Scientist: One tryptophan stands out at this site: it lies on a strand, among loops that carry both charged and greasy residues. The target is the head-to-tail stopper of an unclassified Jujuvirus, and the binder is a 91-residue helical minibinder.
Target: MRTFRQEQHRGWGNTIDWSTPPGEVRRGVRRRKVVVGRLVGWLPSKPDVGDRVVTPMKSGRNAIFEVTAVEHAPSVWDMFWADVRLLGYEGEAIAS
Starting design: GLPINAIRRAAEKSSLEKPKSAMLKFLKEKEAQGKSELSMKDLREFARKALREHGVSFDELLQFSDSMRQNGYIEIASHVLKAVSFVRDQQ

Structure prediction before any mutation:
């Protein structure tokens, strides 16, 4: 498991950004509310399922997301999309 | 929004002729409408037109955004990538 901090990947040439901002959906057989989103960008180290992305929120707190799926562009070696789910916030108990 | 002149400079540096030509034509059309900047909605419109009207594939649009990044136009490249990604996800 690796943790990518979005603020450390705002550098020119490798970025992590939201293609779909985080939002609530109902998921699973019990239809639990989860917060999900999709990231897009360029990362030479390529994220994997189970990795974490930490991103600052407007509140000044950092949200912790888990990568649940990854897609890589067919002809751009470091370009990716990642589906993520919210685990919690830094400094607070994480649900899993 | 992104200034049209900045987007034009980024597009002109690309060696990918098909998406480059589509973008330059789109910018001329928007300037004719009196615009000096493009919103994210405008960039999504560009992506749709490139795919539907100019024979540019999704992968060619990804390569186009990457060529702008490699040439140092990071902000423009990121906005184009976000627009192209949104359009693909809506299909």
């Amino acid at each position: 498991m690796r943790t990518f901090r979005q603020e450390q990947h705002r550098g020119w040439g490798n970025t992590i950004d939201w293609s779909t901002p985080p939002g609530e959906v109902r998921r699973g057989v019990r239809r639990r509310k989860v917060v999900v989103g999709r990231l897009v960008g360029w990362l030479p180290s390529k994220p994997d399922v189970g990795d974490r992305v930490v991103t600052p929120m407007k509140s000044g707190r950092n949200a912790i997301f888990e990568v649940t799926a990854v897609e890589h562009a067919p002809s751009v070696w470091d370009m990716f999309w990642a589906d993520v789910r919210l685990l919690g916030y830094e400094g607070e108990a994480i649900a899993s | 929004g992104l200034p049209i002149n900045a987007i034009r400079r980024a597009a002109e540096k690309s060696s990918l002729e098909k998406p480059k030509s589509a973008m330059l034509k789109f910018l001329k059309e928007k300037e004719a409408q009196g615009k000096s900047e493009l919103s994210m909605k405008d960039l999504r419109e560009f992506a749709r037109k490139a795919l539907r009207e100019h024979g540019v594939s999704f992968d060619e649009l990804l390569q186009f955004s990457d060529s702008m990044r490699q040439n140092g136009y990071i902000e423009i490249a990121s906005h184009v990538l976000k627009a192209v990604s949104f359009v693909r996800d809506q299909q």

Colleague: That tryptophan is Trp42. In the starting model, binder helices 4 and 5 cover it: Leu81 packs against it, and Asp66 hydrogen-bonds to it. Keep in mind that structures and outcomes alike are a prediction model's reasonable guesses, not measurements.

Scientist: The starting design is the first baseline. Does the Ser14Ala/Leu62Tyr/Ile74Tyr/Ser78Met variant represent an improvement in binding to the target?

Colleague: Yes, a large predicted improvement, so all four edits carry forward. On helix 4, Leu62 touches target Met79 and Trp81; Tyr62 keeps both and adds Pro74. On helix 5, Ser78 makes only slight contact, whereas Met78 packs on Thr15, Ile16, Asp17 and Trp42. Tyr74 gives up Ile74's packing on Trp12 and sits loosely near Asn14. Residue 14 has no steady contact. Larger side chains probably bury more surface, but the edits came together, so none earns the credit alone.

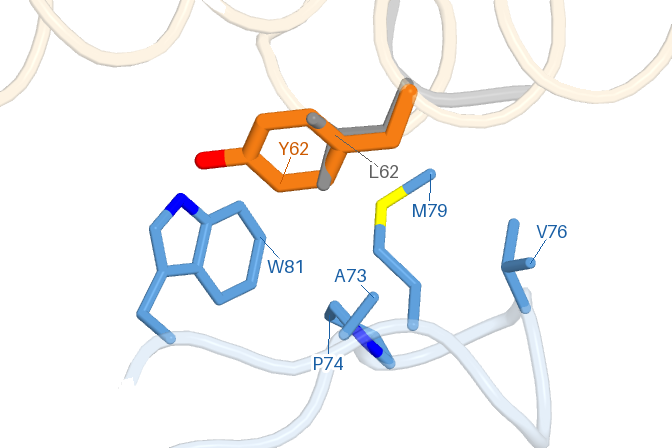
Leu62Tyr, with the old side chain in gray, the new one in orange and target residues Ala73, Pro74, Val76, Met79 and Trp81 in blue. In every panel, a dashed line is a polar contact in that particular model; the description keeps to bonds found in a majority of the models.

Scientist: Does Ser85Ile/Arg88Gln improve binding to the target?

Colleague: No, it is predicted to make binding worse, and the baseline stays. Both positions are on helix 5. Ser85 hydrogen-bonds to target Trp81; Ile85 swaps that for packing on Ser19, Val40 and Trp81. Gln88 still packs on Trp81 but loses Arg88's salt bridge with Glu71. A neutral side chain cannot replace that charge pair, which may be part of the cost.

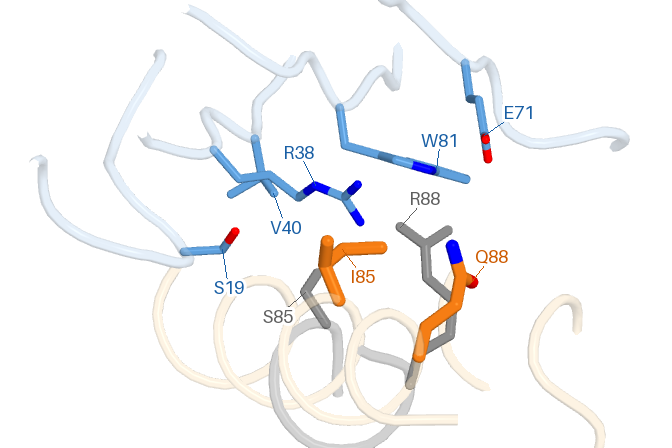
Ser85Ile and Arg88Gln beside target residues Ser19, Arg38, Val40, Glu71 and Trp81.

Scientist: Does the Leu16Glu/Ser85Thr variant weaken or strengthen the association of the binder with the target?

Colleague: Strengthens it, by prediction, and plainly; both edits join the baseline. Thr85 keeps the hydrogen bond to target Trp81 and adds packing on Ser19, perhaps because it is slightly larger than serine yet still polar. Residue 16 lies in a binder loop with no steady target contact before or after, so its share is unknown.

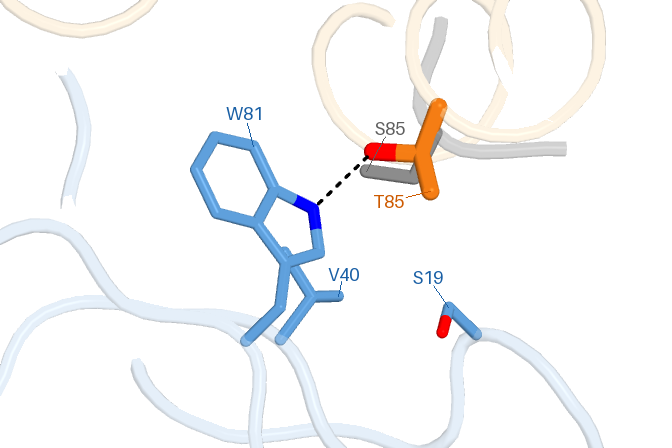
Ser85Thr beside target residues Ser19, Val40 and Trp81.

Scientist: We would like to know, if possible, whether the Asp66Ala/Tyr74Arg/Ala77Val/Leu81Ile variant should be considered a downgrade from the baseline.

Colleague: Yes, a large predicted downgrade; none of it is kept. Ala66 loses the hydrogen bond to target Trp42, and Ile81 loses packing on Val40. Val77 gains packing on Trp42. Arg74 leaves Asn14 for Arg10 and Thr15, and setting one positive charge against another is a likely drawback, though four edits share the blame.

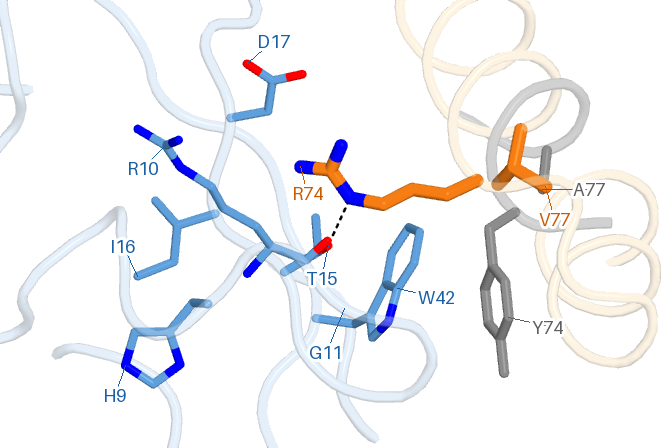
Tyr74Arg and Ala77Val beside target residues His9, Arg10, Gly11, Thr15, Ile16, Asp17 and Trp42.

Scientist: Would Gln63Val/Arg88Ile tighten or loosen the grip on the target?

Colleague: Loosen it, by a wide predicted margin, so the baseline stands. The model gives no reliable placement for this variant, so its new contacts can't be read. In the baseline, Gln63 on helix 4 hydrogen-bonds to target Ser75, and Arg88 pairs with Glu71. Valine and isoleucine can do neither, which probably hurts.

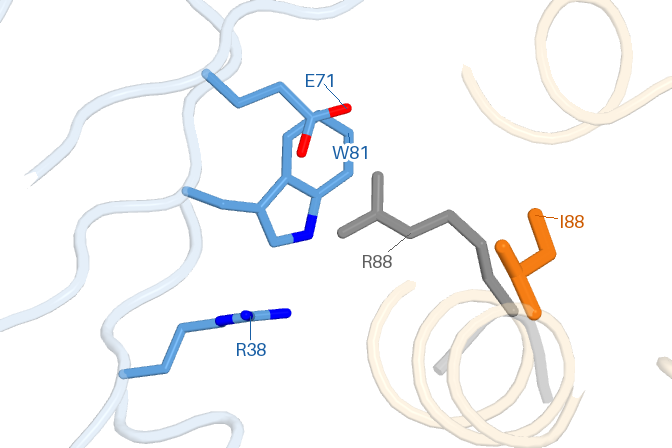
Arg88Ile, laid onto the earlier design's pose, beside target residues Arg38, Glu71 and Trp81.

Scientist: Does the Tyr62Lys/Asp66Gly/Glu75Asp/Leu81Pro variant represent an improvement in binding to the target?

Colleague: No, a large predicted regression, and it is dropped. Again the pose is too uncertain to interpret. At stake are Tyr62's packing on target Pro74, Met79 and Trp81, Asp66's hydrogen bond to Trp42, and Leu81's packing on Val40, Trp42 and Met79. Glu75 has only slight contact with Asn14. Glycine and proline both tend to disrupt helices, a plausible cause here.

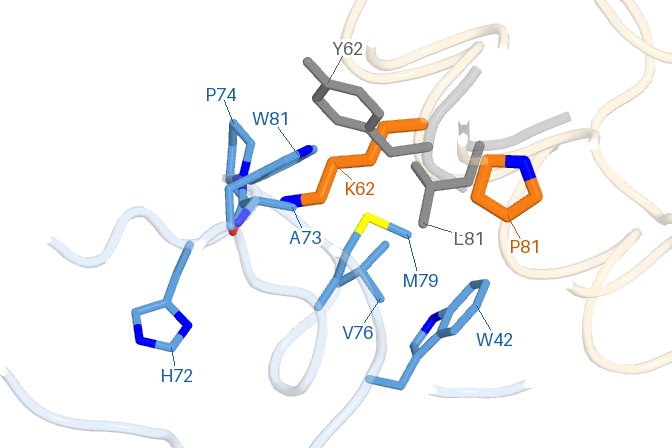
Tyr62Lys and Leu81Pro, laid onto the earlier design's pose, beside target residues Trp42, His72, Ala73, Pro74, Val76, Met79 and Trp81.

Scientist: Does Tyr74Met/Glu75Asp/Met78Phe/Leu81Pro improve binding to the target?

Colleague: No, it is predicted to make binding much worse, and the baseline is unchanged. The binder shifts on the target. Phe78 keeps Thr15 and Trp42 but loses Asn14, Ile16 and Asp17; Pro81 keeps only Trp42; Met74 moves from Asn14 to Trp12; Asp75 has no steady contact. Proline within helix 5 may drive the shift, but the edits can't be separated.

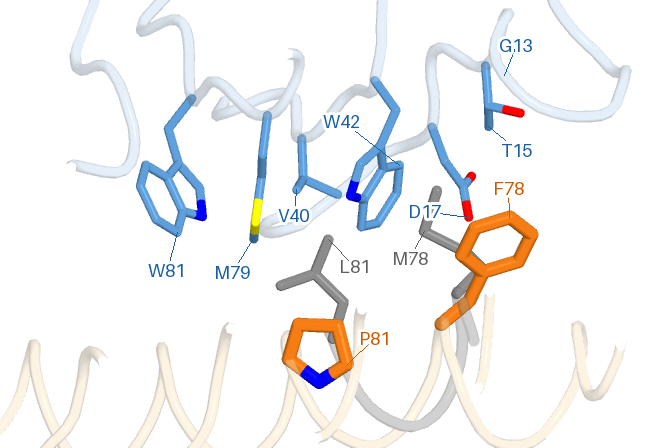
Met78Phe and Leu81Pro beside target residues Gly13, Thr15, Asp17, Val40, Trp42, Met79 and Trp81.

Scientist: Does the Gln63Leu/Ala77Pro/Leu81Met/Lys82Arg variant weaken or strengthen the association of the binder with the target?

Colleague: Weakens it, and greatly, by prediction; nothing carries over. Leu63 packs on target Ser75 and Val76 without the hydrogen bond. Met81 trades Val40 for Trp81. Arg82 keeps its positive charge yet loses Lys82's salt bridge with Asp17, lying loosely near Trp18 and Ser19. Residue 77 only grazes Trp42 either way, so the harm of Pro77 may lie in the helix itself.

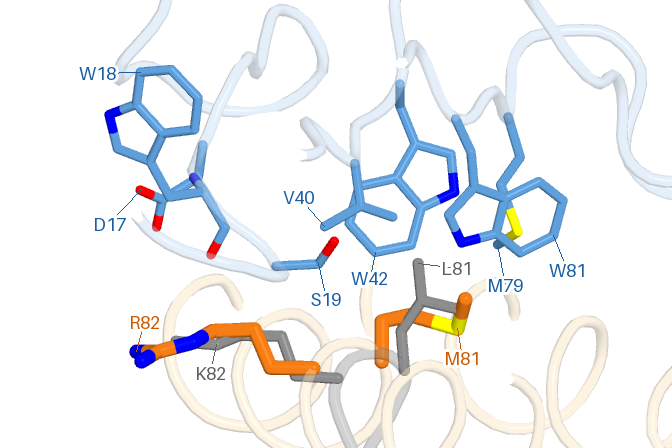
Leu81Met and Lys82Arg beside target residues Asp17, Trp18, Ser19, Val40, Trp42, Met79 and Trp81.

Scientist: We would like to know, if possible, whether the Asp66Gly/Arg69Glu variant should be considered a downgrade from the baseline.

Colleague: Yes, a large predicted downgrade, so the baseline holds. No trustworthy pose emerges. In the baseline, Arg69 on helix 4 packs on target Trp42 and forms a salt bridge with Asp78. Glu69 would put a negative charge where that aspartate needs a positive one, a likely source of repulsion. Gly66 also removes the side chain that hydrogen-bonds to Trp42.

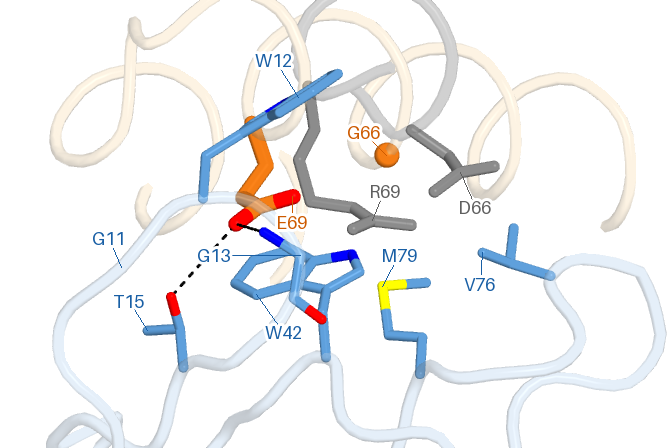
Arg69Glu and Asp66Gly beside target residues Gly11, Trp12, Gly13, Thr15, Trp42, Val76 and Met79.

Scientist: Would Gln63Asn/Asp89Tyr tighten or loosen the grip on the target?

Colleague: Loosen it, with a large predicted loss; the baseline remains. Asn63 keeps the hydrogen bond to target Ser75 but not the packing. Near the end of helix 5, Tyr89 packs on Arg38 and Trp81 and hydrogen-bonds to Glu71, yet gives up Asp89's salt bridge with Arg38. The new contacts seemingly don't make up for the lost charge pair.

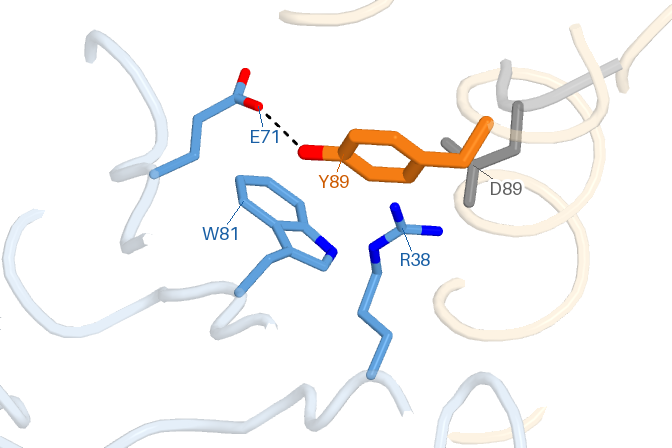
Asp89Tyr beside target residues Arg38, Glu71 and Trp81.

Scientist: Does the Asp59Glu/Asp66Glu/Met68Leu/Val80Met variant represent an improvement in binding to the target?

Colleague: No, a large predicted regression, and the edits are discarded. Here the contacts don't explain the size of the drop. Glu59 still packs on target Pro74 and hydrogen-bonds to Ser75, and Glu66 keeps its hydrogen bond to Trp42. Residues 68 and 80 have no steady contact. Elsewhere, Tyr62 loses Pro74 and Tyr74 loses Asn14.

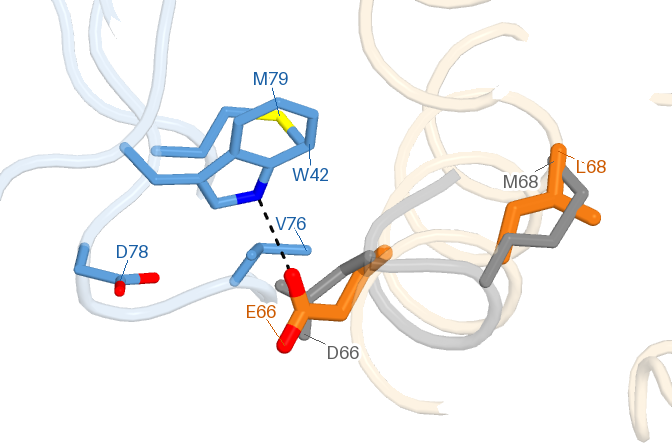
Asp66Glu and Met68Leu beside target residues Trp42, Val76, Asp78 and Met79.

Scientist: Does Ser65Pro/Asp66Lys improve binding to the target?

Colleague: No, it is predicted to make binding worse, so the baseline stays. Lys66 gains a salt bridge with target Asp78, where Asp66 sits near a like charge, but loses the hydrogen bond to Trp42. Pro65 packs on Trp42. Meanwhile Asp59 and Tyr62 both lose Pro74, perhaps because proline disturbs helix 4.

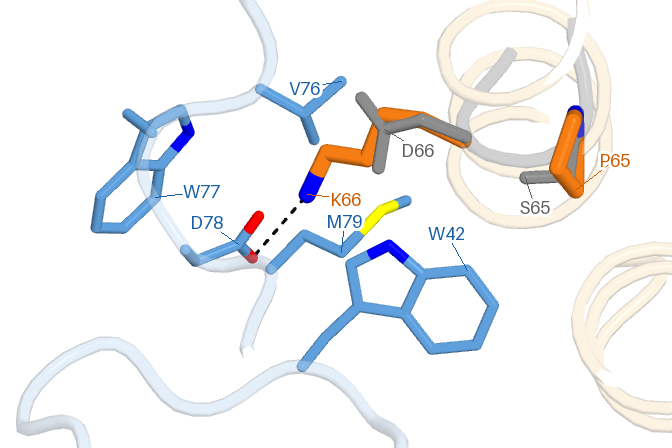
Asp66Lys and Ser65Pro beside target residues Trp42, Val76, Trp77, Asp78 and Met79.

Scientist: Does the Gln63Val/Arg69Tyr/Tyr74Ser/Ala77Val variant weaken or strengthen the association of the binder with the target?

Colleague: Weakens it, by a large predicted margin, and the baseline is kept. The placement is too unsure to show new contacts. Tyr69 lacks the positive charge that pairs with target Asp78, Val63 can't hydrogen-bond to Ser75 through its side chain, and Ser74 is much smaller than the tyrosine beside Asn14. Any of these could contribute.

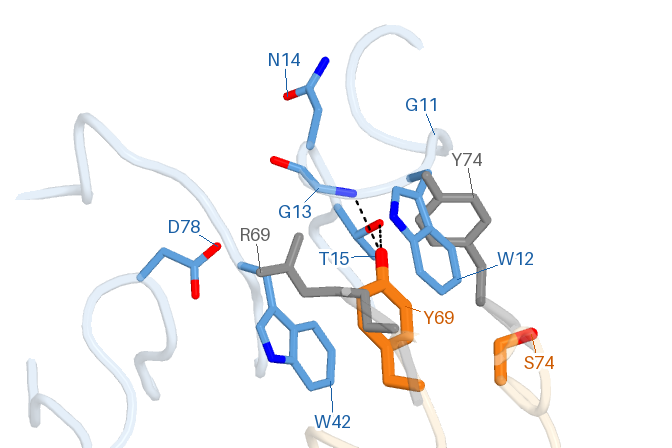
Arg69Tyr and Tyr74Ser beside target residues Gly11, Trp12, Gly13, Asn14, Thr15, Trp42 and Asp78.

Scientist: We would like to know, if possible, whether the Asp59Met/Gln63Glu/Tyr74Leu/Leu81Ile variant should be considered a downgrade from the baseline.

Colleague: Yes, a large predicted downgrade; the baseline is untouched. Met59 packs on target Pro74 and Ser75 but can't replace Asp59's hydrogen bonds to Ser75, a probable cost. Glu63 keeps Gln63's contacts. Leu74 moves from Asn14 to Gly11 and Trp42, while Ile81 keeps Val40 and Met79 but loses Trp42.

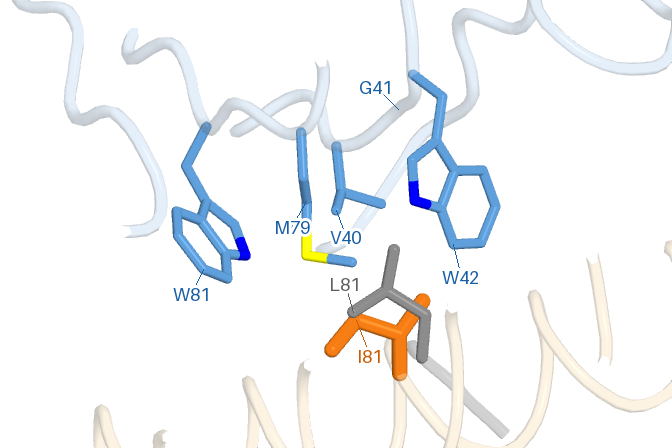
Leu81Ile beside target residues Val40, Gly41, Trp42, Met79 and Trp81.

Scientist: Would Tyr74Asp/Glu75Asp/Lys82Ser/Asp89Asn tighten or loosen the grip on the target?

Colleague: Loosen it, again by a large predicted margin, with no change to the baseline. Ser82 hydrogen-bonds to the backbone of target Trp18 but loses the salt bridge with Asp17. Asn89 still hydrogen-bonds to Arg38, without the charge. Losing two charge pairs at once is a likely factor. Asp74 shifts from Asn14 to Trp12, and Asp75 has no steady contact.

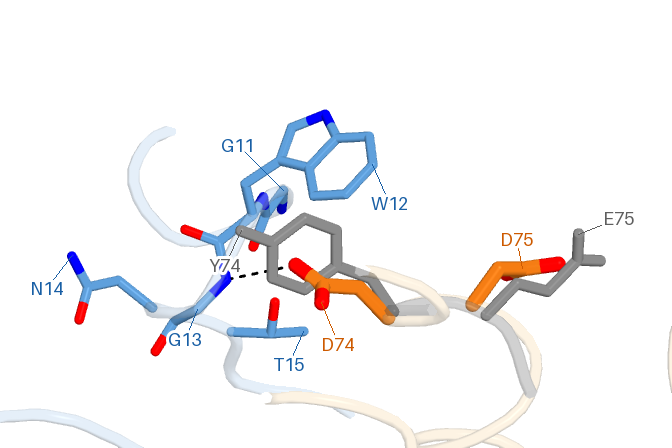
Tyr74Asp and Glu75Asp beside target residues Gly11, Trp12, Gly13, Asn14 and Thr15.

Scientist: Does the Tyr62Phe/Ser65Ile variant represent an improvement in binding to the target?

Colleague: No; predicted binding is neither better nor worse, and the baseline stays as it is. Phe62 keeps target Met79 and Trp81 but loses Pro74, while Ile65 packs on Trp42, which Ser65 only brushes. An aromatic ring at 62 may matter more than its hydroxyl, though a gain at 65 could be hiding a loss.

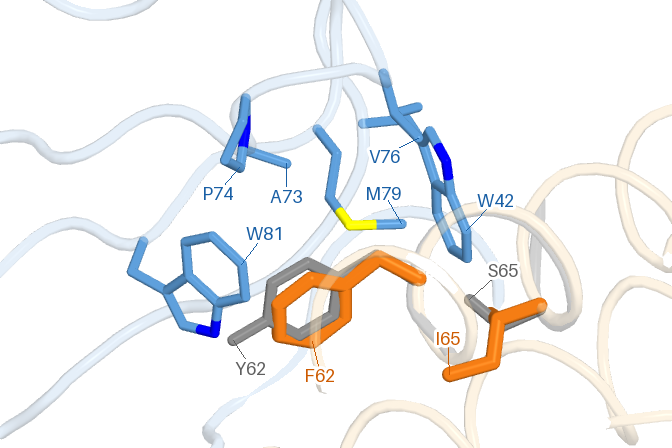
Tyr62Phe and Ser65Ile beside target residues Trp42, Ala73, Pro74, Val76, Met79 and Trp81.

Scientist: Does Leu81Glu/Arg88Val improve binding to the target?

Colleague: No, it is predicted to make binding much worse, and neither edit is kept. The pose can't be relied on. Glu81 would place a charge where Leu81 packs on target Val40, Trp42 and Met79, and Val88 can't pair with Glu71. Both changes look unfavorable, but their shares are unresolved.

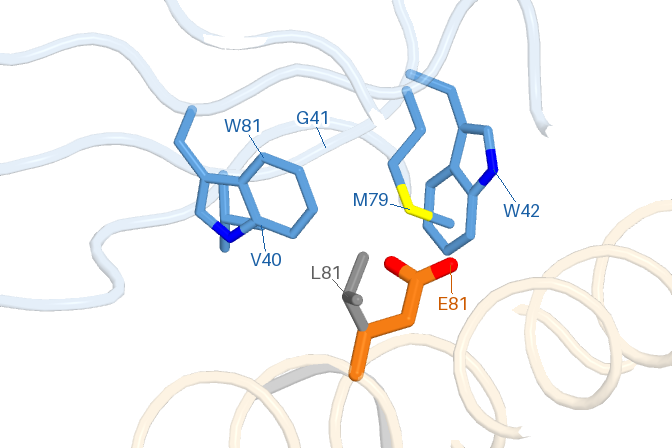
Leu81Glu, laid onto the earlier design's pose, beside target residues Val40, Gly41, Trp42, Met79 and Trp81.

Scientist: Which design is the overall best, then?

Colleague: The baseline set by Leu16Glu/Ser85Thr, which also carries Ser14Ala, Leu62Tyr, Ile74Tyr and Ser78Met. It is predicted to bind far better than the start.
Final design: GLPINAIRRAAEKASEEKPKSAMLKFLKEKEAQGKSELSMKDLREFARKALREHGVSFDELYQFSDSMRQNGYYEIAMHVLKAVTFVRDQQ

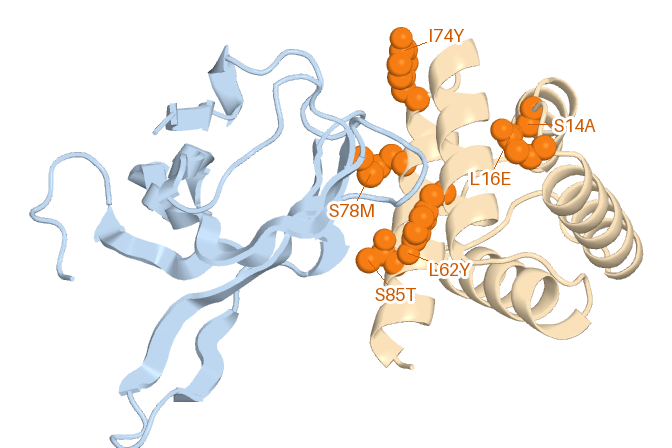
The whole final complex, with the target in pale blue, the binder in pale orange and the side chains that differ from the start as orange spheres.

Scientist: What does this target want from a binder?

Colleague: The predictions favor a greasy center ringed by matched charges. Leu81 and Met78 cover Trp42, and every replacement tried at either scored worse, always alongside other edits. An aromatic residue at 62 suits Met79 and Trp81; at 74, tyrosine outlasts five replacements, though its own contact is modest. Around them, keep Arg69 for Asp78, Lys82 for Asp17, Arg88 for Glu71 and Asp89 for Arg38. Small polar contacts count too: Asp59 and Gln63 at Ser75, Asp66 at Trp42, and Thr85 at Trp81. Avoid losing or reversing those charges, and avoid proline in helices 4 and 5, since all four variants containing it fell. Most edits came in groups, so these are leanings, not isolated effects.